The target is a SiaC family regulatory phosphoprotein domain-containing protein from Pseudomonadota.

Target sequence: MDNLYIAATTTSPEIDFQFDQNVLTFRGESYPENAAAFYAPVIEQLRAYLASCRDVVITVEVTLTYFNSSSTKMLFSVFDALDQAASAGNQVLVRWFRDAEDETILEFGEELQADFTAIQFTDCPVAT

Starting nanobody (VHH), numbered sequentially along the chain: QVQLVESGGGLVQAGGSLRLSCAASGNIDNLQFMGWYRQTPGSQRELVATIDRAGRDGAGNTNYVDSVKGRFTISGDNAKNTVYLQMSSLKPEDTAVYYCNLLAYDTRELRPVKYWGQGTQVTVSS

Structure prediction before any mutation:
């Protein structure tokens, strides 16, 4: 399947899914007016990709500096798909990049890790 | 700029052992991960092992592709910014060019940046 690239806007993150390399990247801020409209095609393509994965290592790099509550609901759907792929025999490595002092993003990452136990989650604090 | 210097490849009989080394130099204050990938001709590079290098004390996590679990061990020396791959019980299927990889965070671009070594050949004969 073709790679997926969506350029960042002022309210929505960059999406860079290099399916041919098993590297999935989210970067920027996420507060789109219609989170479902933004994320639905992203999640649909992600699910199609994950359904084709067999015994692969998938690296997910997340650098989201802000996200609103509607985006957090969509992110739970993203991570649920990743967790199901991990349970099906793939290795899913999530790298959670954040400002070292941002405890709100840290705490959301901890919620994801607690809910999605098949993925391998690494918190990556960055000094700014 | 970050430079990676790798060593330790070579020819070994099946069942044997090799130890790969990779030393990083340059601006590595924002180093997050180091690791090893491997590549055979006509294929993409595949992850072999990674070690989390975030934080000064190096209390990091390790990850391995399933095919090497129990046979390969990744370790690091934070004082030297060096990562090692101890390869044991080698199989002909492990024959590949092994590349050191470093992931750092670029504070100007606000994104992770990856650096690669030149590769070292590992050949396992039956």
């Amino acid at each position: 399947m073709d790679n997926l690239y969506i350029a960042a806007t002022t309210t929505s993150p960059e999406i860079d899914f290099q399916f041919d390399q098993n590297v999935l990247t989210f970067r920027g801020e996420s507060y789109p007016e219609n989170a479902a409209a933004f994320y639905a095609p992203v999640i649909e393509q992600l699910r199609a990709y994950l359904a084709s994965c067999r015994d692969v290592v998938i690296t997910v790099e997340v650098t989201l500096t802000y996200f609103n509550s509607s985006s957090t609901k969509m992110l739970f759907s993203v991570f649920d798909a990743l967790d199901q792929a991990a349970s099906a025999g793939n290795q899913v490595l999530v790298r959670w990049f954040r400002d070292a002092e941002d405890e709100t993003i840290l705490e959301f990452g901890e919620e994801l890790q607690a809910d999605f136990t098949a993925i391998q989650f690494t918190d990556c604090p960055v000094a700014t | 700029q970050v430079q990676l210097v790798e060593s330790g490849g070579g020819l070994v009989q099946a069942g044997g052992s090799l130890r790969l080394s990779c030393a990083a130099s340059g601006n590595i204050d924002n180093l997050q991960f180091m690791g090893w990938y491997r590549q055979t001709p006509g294929s993409q590079r595949e992850l072999v092992a990674t070690i989390d290098r975030a934080g000064r004390d190096g209390a990091g996590n390790t990850n391995y592709v399933d095919s090497v679990k129990g046979r390969f061990t990744i370790s690091g020396d934070n004082a030297k910014n060096t990562v090692y791959l101890q390869m044991s019980s080698l199989k002909p299927e492990d024959t590949a060019v092994y590349y050191c990889n470093l992931l750092a965070y670029d504070t100007r671009e606000l994104r992770p940046v990856k650096y690669w070594g030149q590769g070292t050949q590992v050949t396992v004969s039956s």

All structures and binding outcomes here are computational predictions, and none has been measured.

The first mutant carries L103T in the binder's CDR3 and is predicted to improve binding greatly. L103 rests against target F97, whereas the smaller threonine only grazes target E61, R95 and F97. Elsewhere, binder N30 meets target V126 and binder T50 gains a hydrogen bond to target R95, while binder L47 and D66 lose their contacts with target V57 and Q91, respectively. A small polar side chain may suit the nearby charges better than leucine does. L103T is carried forward.

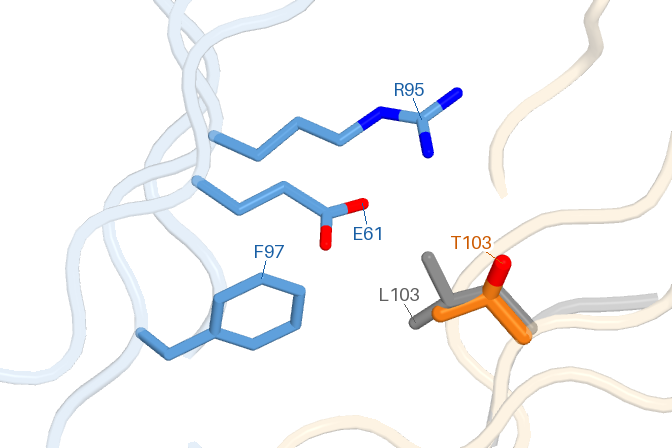
L103T beside target E61, R95 and F97, with the old side chain gray, the new one orange and target residues blue. Throughout, dashed lines are the polar contacts of just the one model drawn; some don't hold up in repeat predictions, and the text doesn't count them.

P112D, also in CDR3, underperforms the best design so far by a wide margin in silico. Proline lies against target E61 and F97, and with aspartate there is no reliable model of the complex. Repulsion from E61 or the loss of proline's rigid ring could be responsible. P112 stays.

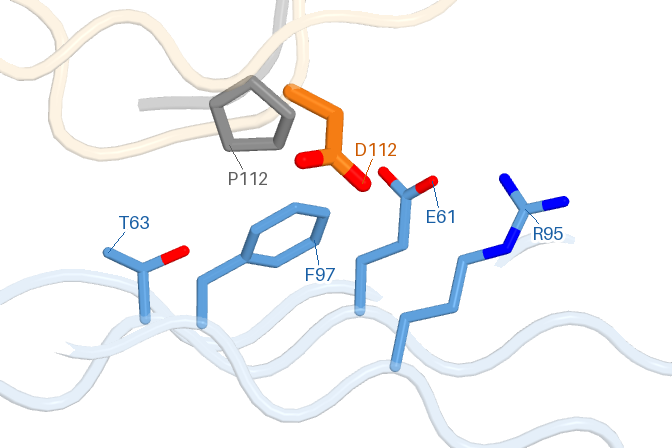
P112D overlaid on the earlier design's pose, with target E61, T63, R95 and F97.

Pairing Q32A in CDR1 with T107D in CDR3 is predicted to impair binding severely. Beforehand, binder Q32 leans on target F97 and binder T107 brushes target V126 and A127. The mutant cannot be placed with confidence, so the effect of shortening the glutamine cannot be separated from that of adding a charge. Neither mutation is kept.

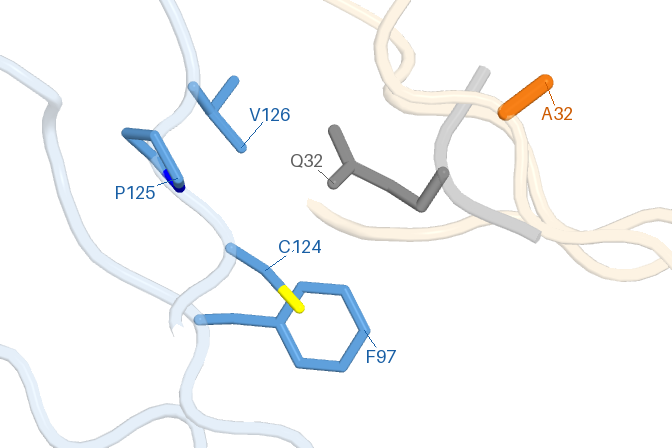
Q32A overlaid on the earlier design's pose, with target F97, C124, P125 and V126.

With D52S in CDR2, the binder strongly underperforms in silico. D52 makes only a glancing contact with target T122, yet the serine mutant has no dependable bound position. So faint a contact does not explain the result. D52 is retained.

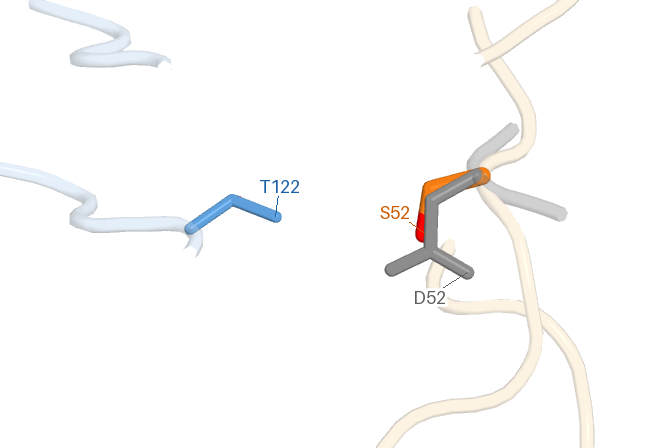
D52S overlaid on the earlier design's pose, with target T122.

T103I is predicted to impair binding greatly. Like threonine, isoleucine just skims target E61, R95 and F97. However, binder N30 leaves target V126 and binder T50 loses its hydrogen bond to target R95, although binder Q44 gains one to the backbone of target D20. Both side chains branch at the beta carbon, which suggests that threonine's hydroxyl or smaller size matters more than its branching. T103 stays.

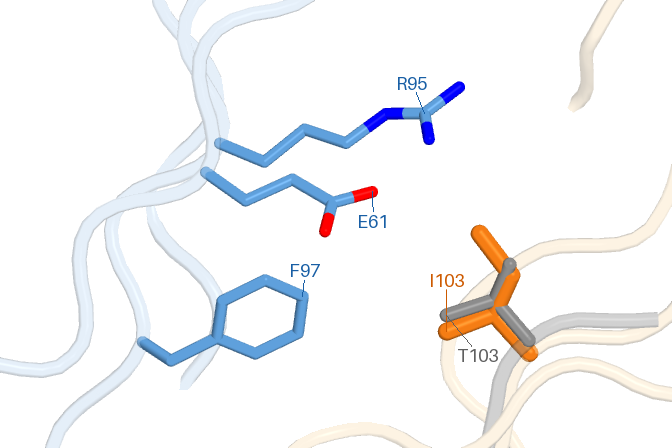
T103I with target E61, R95 and F97.

The CDR3 mutant Y105F outperforms the best design so far in silico. Both rings sit against target T63, F97 and V126, so the contacts alone do not account for the gain. Possibly the tyrosine hydroxyl is costly to bury on this largely nonpolar patch. Y105F is carried forward with L103T.

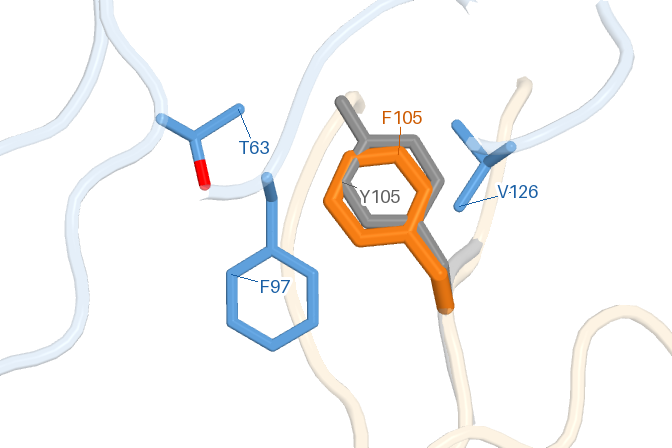
Y105F with target T63, F97 and V126.

At the same position, F105L is predicted to impair binding sharply. Leucine keeps the contacts with target F97 and V126 but no longer reaches T63. Hydrophobicity alone seems insufficient, and the length and flat face of the ring may be needed to cover the patch. The mutation is dropped.

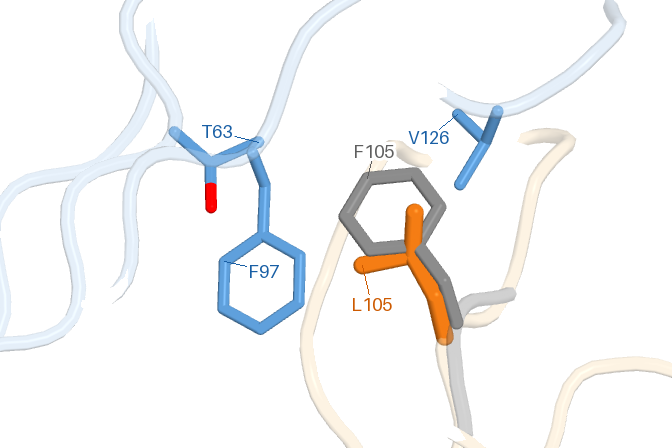
F105L with target T63, F97 and V126.

In silico, F105E underperforms heavily. The ring that spans target T63, F97 and V126 gives way to a flexible acid, and no trustworthy complex emerges. A carboxylate would probably shed its water here with little in return. F105 remains.

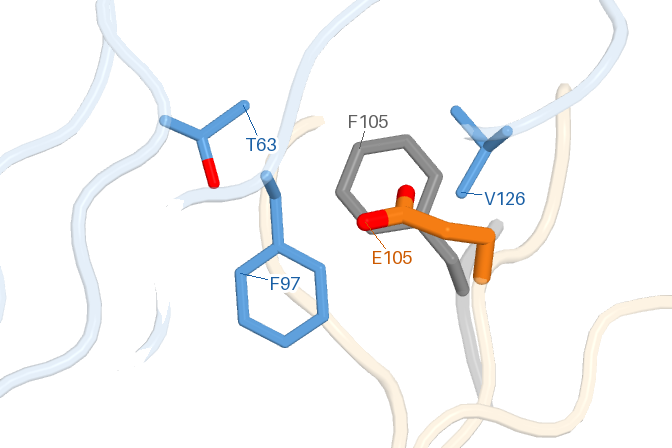
F105E overlaid on the earlier design's pose, with target T63, F97 and V126.

R111Y in CDR3 is predicted to impair binding greatly. Binder R111 lies against target R27 despite their shared positive charge. Tyrosine keeps that contact, removes the like-charge pairing and also reaches target T63. These changes look favorable and leave the result unexplained. R111 is retained.

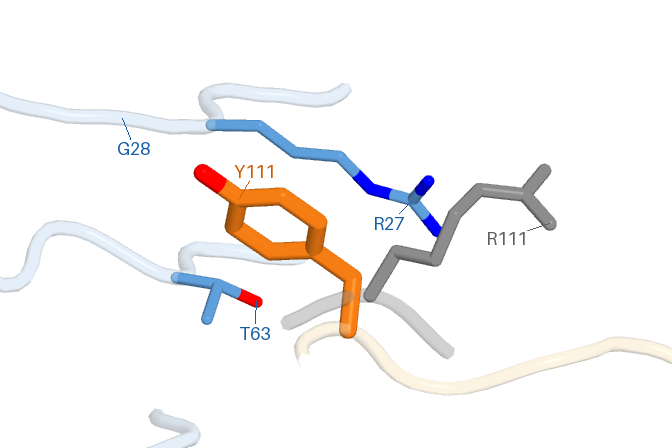
R111Y with target R27, G28 and T63.

A mutant combining N30D in CDR1 with K114H in CDR3 outperforms the best design so far in silico. Binder N30 touches target V126, whereas D30 has no stable partner. Binder K114 forms a salt bridge with target E61 but sits near the positive target R95, and H114 hydrogen bonds to E61 instead. In the binder framework, Q44 gains a hydrogen bond to target N22 and L47 meets target L93. A mostly neutral histidine may satisfy E61 without repelling R95, but neither mutation is tested alone, so neither can take the credit. Both are carried forward.

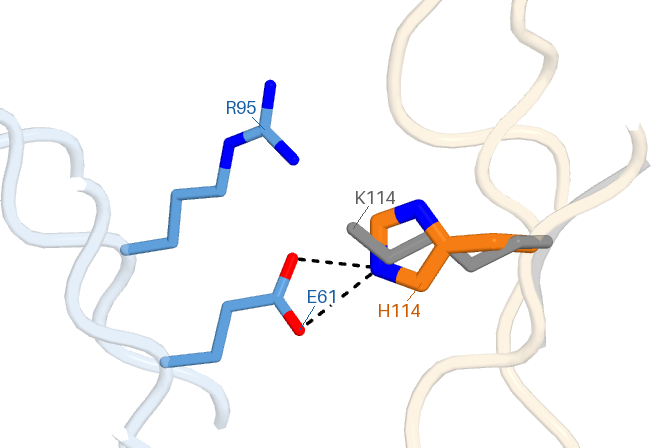
K114H with target E61 and R95.

Together, T103E and H114Y are predicted to impair binding severely. Where threonine lightly touches target E61 and R95, glutamate forms a salt bridge with R95 but brings its negative charge close to E61. Y114 preserves the hydrogen bond to E61. Binder Q44, L47 and P112 lose their contacts with target N22, L93 and E61, respectively. Repulsion at 103, extra bulk at 114 or both may be the cause, and the pair is discarded.

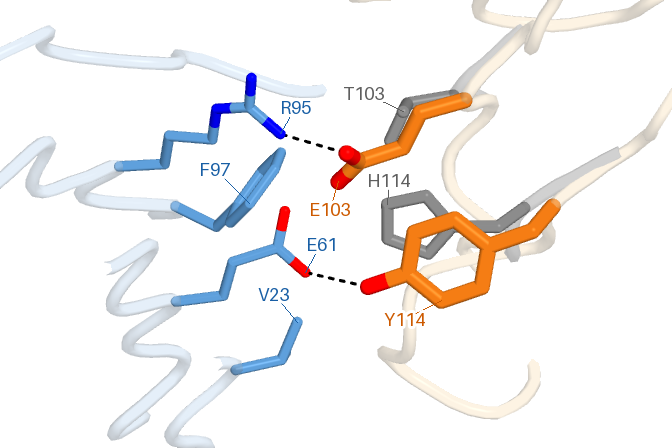
T103E and H114Y with target V23, E61, R95 and F97.

L110F in CDR3 leaves predicted binding about the same. Leucine only brushes target R27, T63, T65 and T128. Phenylalanine settles against target T63, T65, R98, D99, V126 and T128, and its backbone hydrogen bonds to R27. Binder Q44 also gains a hydrogen bond to the backbone of target F19, while binder L47 loses target L93. The broader contact brings no clear benefit, so L110 stays.

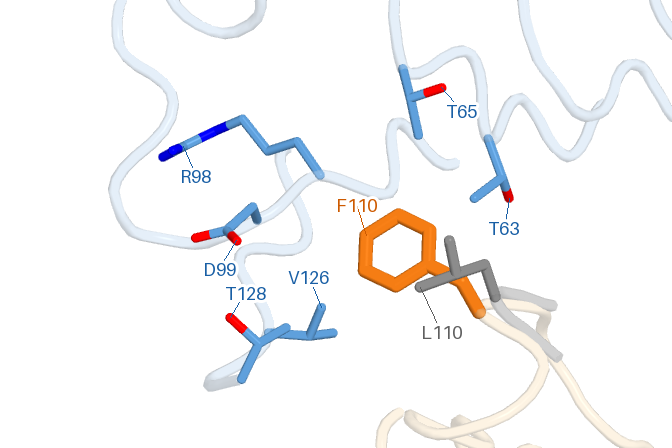
L110F with target T63, T65, R98, D99, V126 and T128.

The single mutant T103D underperforms markedly in silico. Like glutamate, aspartate replaces threonine's light contacts with a salt bridge to target R95 and a like charge near target E61. Binder Q44 and D66 lose hydrogen bonds to target D20 and Q91, respectively, and binder V65 leaves target V57. An acid here appears to cost more than its salt bridge returns, perhaps by shifting the framework on the target. T103 is kept.

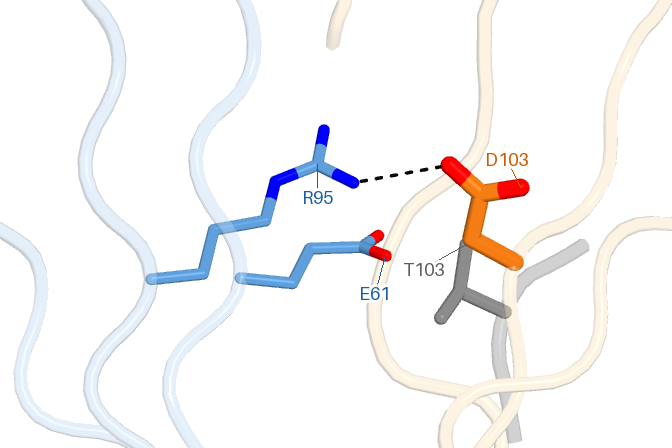
T103D with target E61 and R95.

Combining D52S with L110I is predicted to impair binding greatly. Binder D52 grazes target T122, and binder L110 grazes target R27, T63, T65 and T128, but the mutant's placement is too uncertain to assign contacts. D52S fares similarly on its own in an earlier design and may be enough to cause this result, leaving the effect of L110I unknown. Both are dropped.

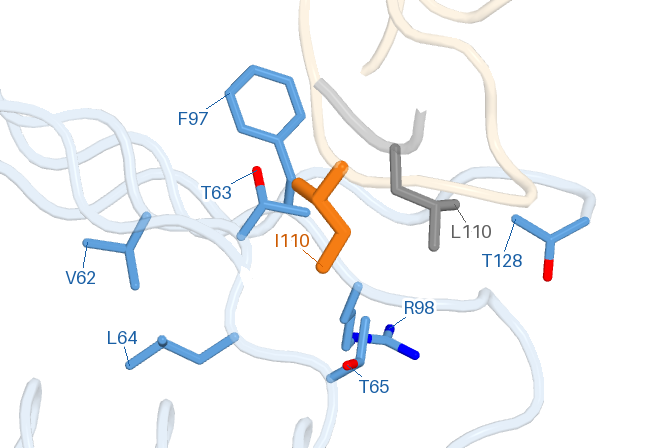
L110I overlaid on the earlier design's pose, with target residues including T63, T65, F97 and T128.

The mutant with D52G in CDR2 and E109P in CDR3 underperforms in silico. Glycine loses the faint contact with target T122. The backbone of binder E109 hydrogen bonds to target R27, which proline only skims. CDR1 also changes partners: binder Q32 trades target F97 for V126 and a hydrogen bond to the A127 backbone, while binder F33 moves from target R95 and T122 to F97. Either glycine's flexibility or proline's constraint could reshape the loops, and neither is kept.

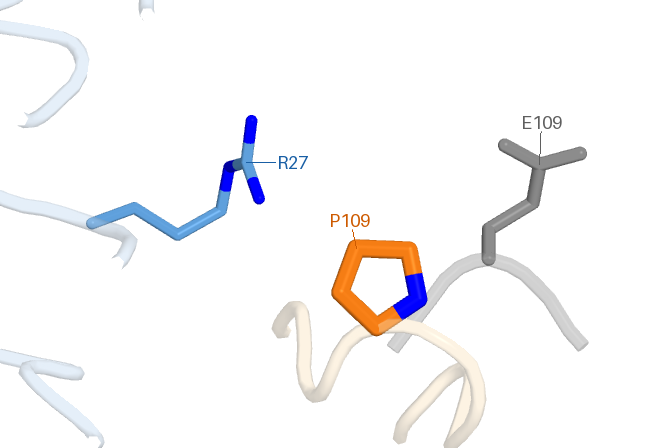
E109P with target R27, the old binder overlaid on the new pose.

P112R is predicted to impair binding sharply. Proline contacts target E61 and F97, while the arginine mutant yields no convincing complex, even though its charge could complement E61. Since both an acid and a base fare poorly here, proline's compact shape or backbone restraint probably matters more than charge. P112 stays.

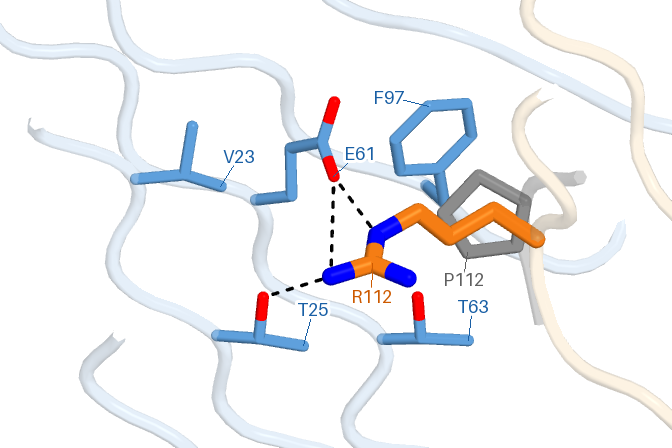
P112R with target V23, T25, E61, T63 and F97.

The best design overall carries N30D, L103T, Y105F and K114H. It far outperforms the starting nanobody in silico, and its interface is predicted with confidence.

Final sequence: QVQLVESGGGLVQAGGSLRLSCAASGNIDDLQFMGWYRQTPGSQRELVATIDRAGRDGAGNTNYVDSVKGRFTISGDNAKNTVYLQMSSLKPEDTAVYYCNLTAFDTRELRPVHYWGQGTQVTVSS

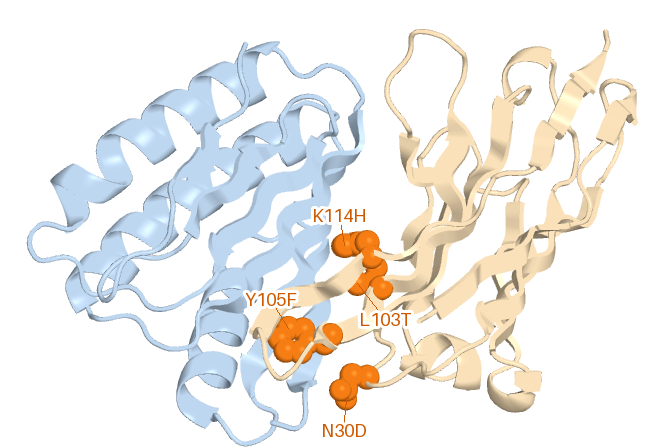
The whole final complex, with the target pale blue, the binder pale orange and side chains that differ from the start as orange spheres.

Against this target, the predictions favor a binder that covers the strands around target F97 with Q32, F105 and P112, while binder F33 lies across target R95, T122 and C124. Phenylalanine is preferred at binder position 105 and proline at 112. Beside the target's E61 and R95 charge pair, the favored residue at 103 is the small, polar, uncharged threonine. A hydrogen-bonding histidine at 114 is favored in combination with D30. Target R27 is engaged by binder R111 and the backbone of E109.

The binder framework extends the modelled interface, though it is not tested by mutation. Its nonpolar L47 and V65, along with N63, cover the patch formed by target V57 and L93. Binder Y64 and D66 hydrogen bond to target Q91, and binder Q44 to target D20 and N22.

In the binder, the predictions disfavor acids or larger aliphatic side chains at 103, leucine or glutamate at 105, either charge at 112, tyrosine at 111 and serine at 52. They also caution against judging by contacts alone: a new salt bridge or a broader contact need not improve predicted binding, and a residue that hardly reaches the target can still be worth keeping.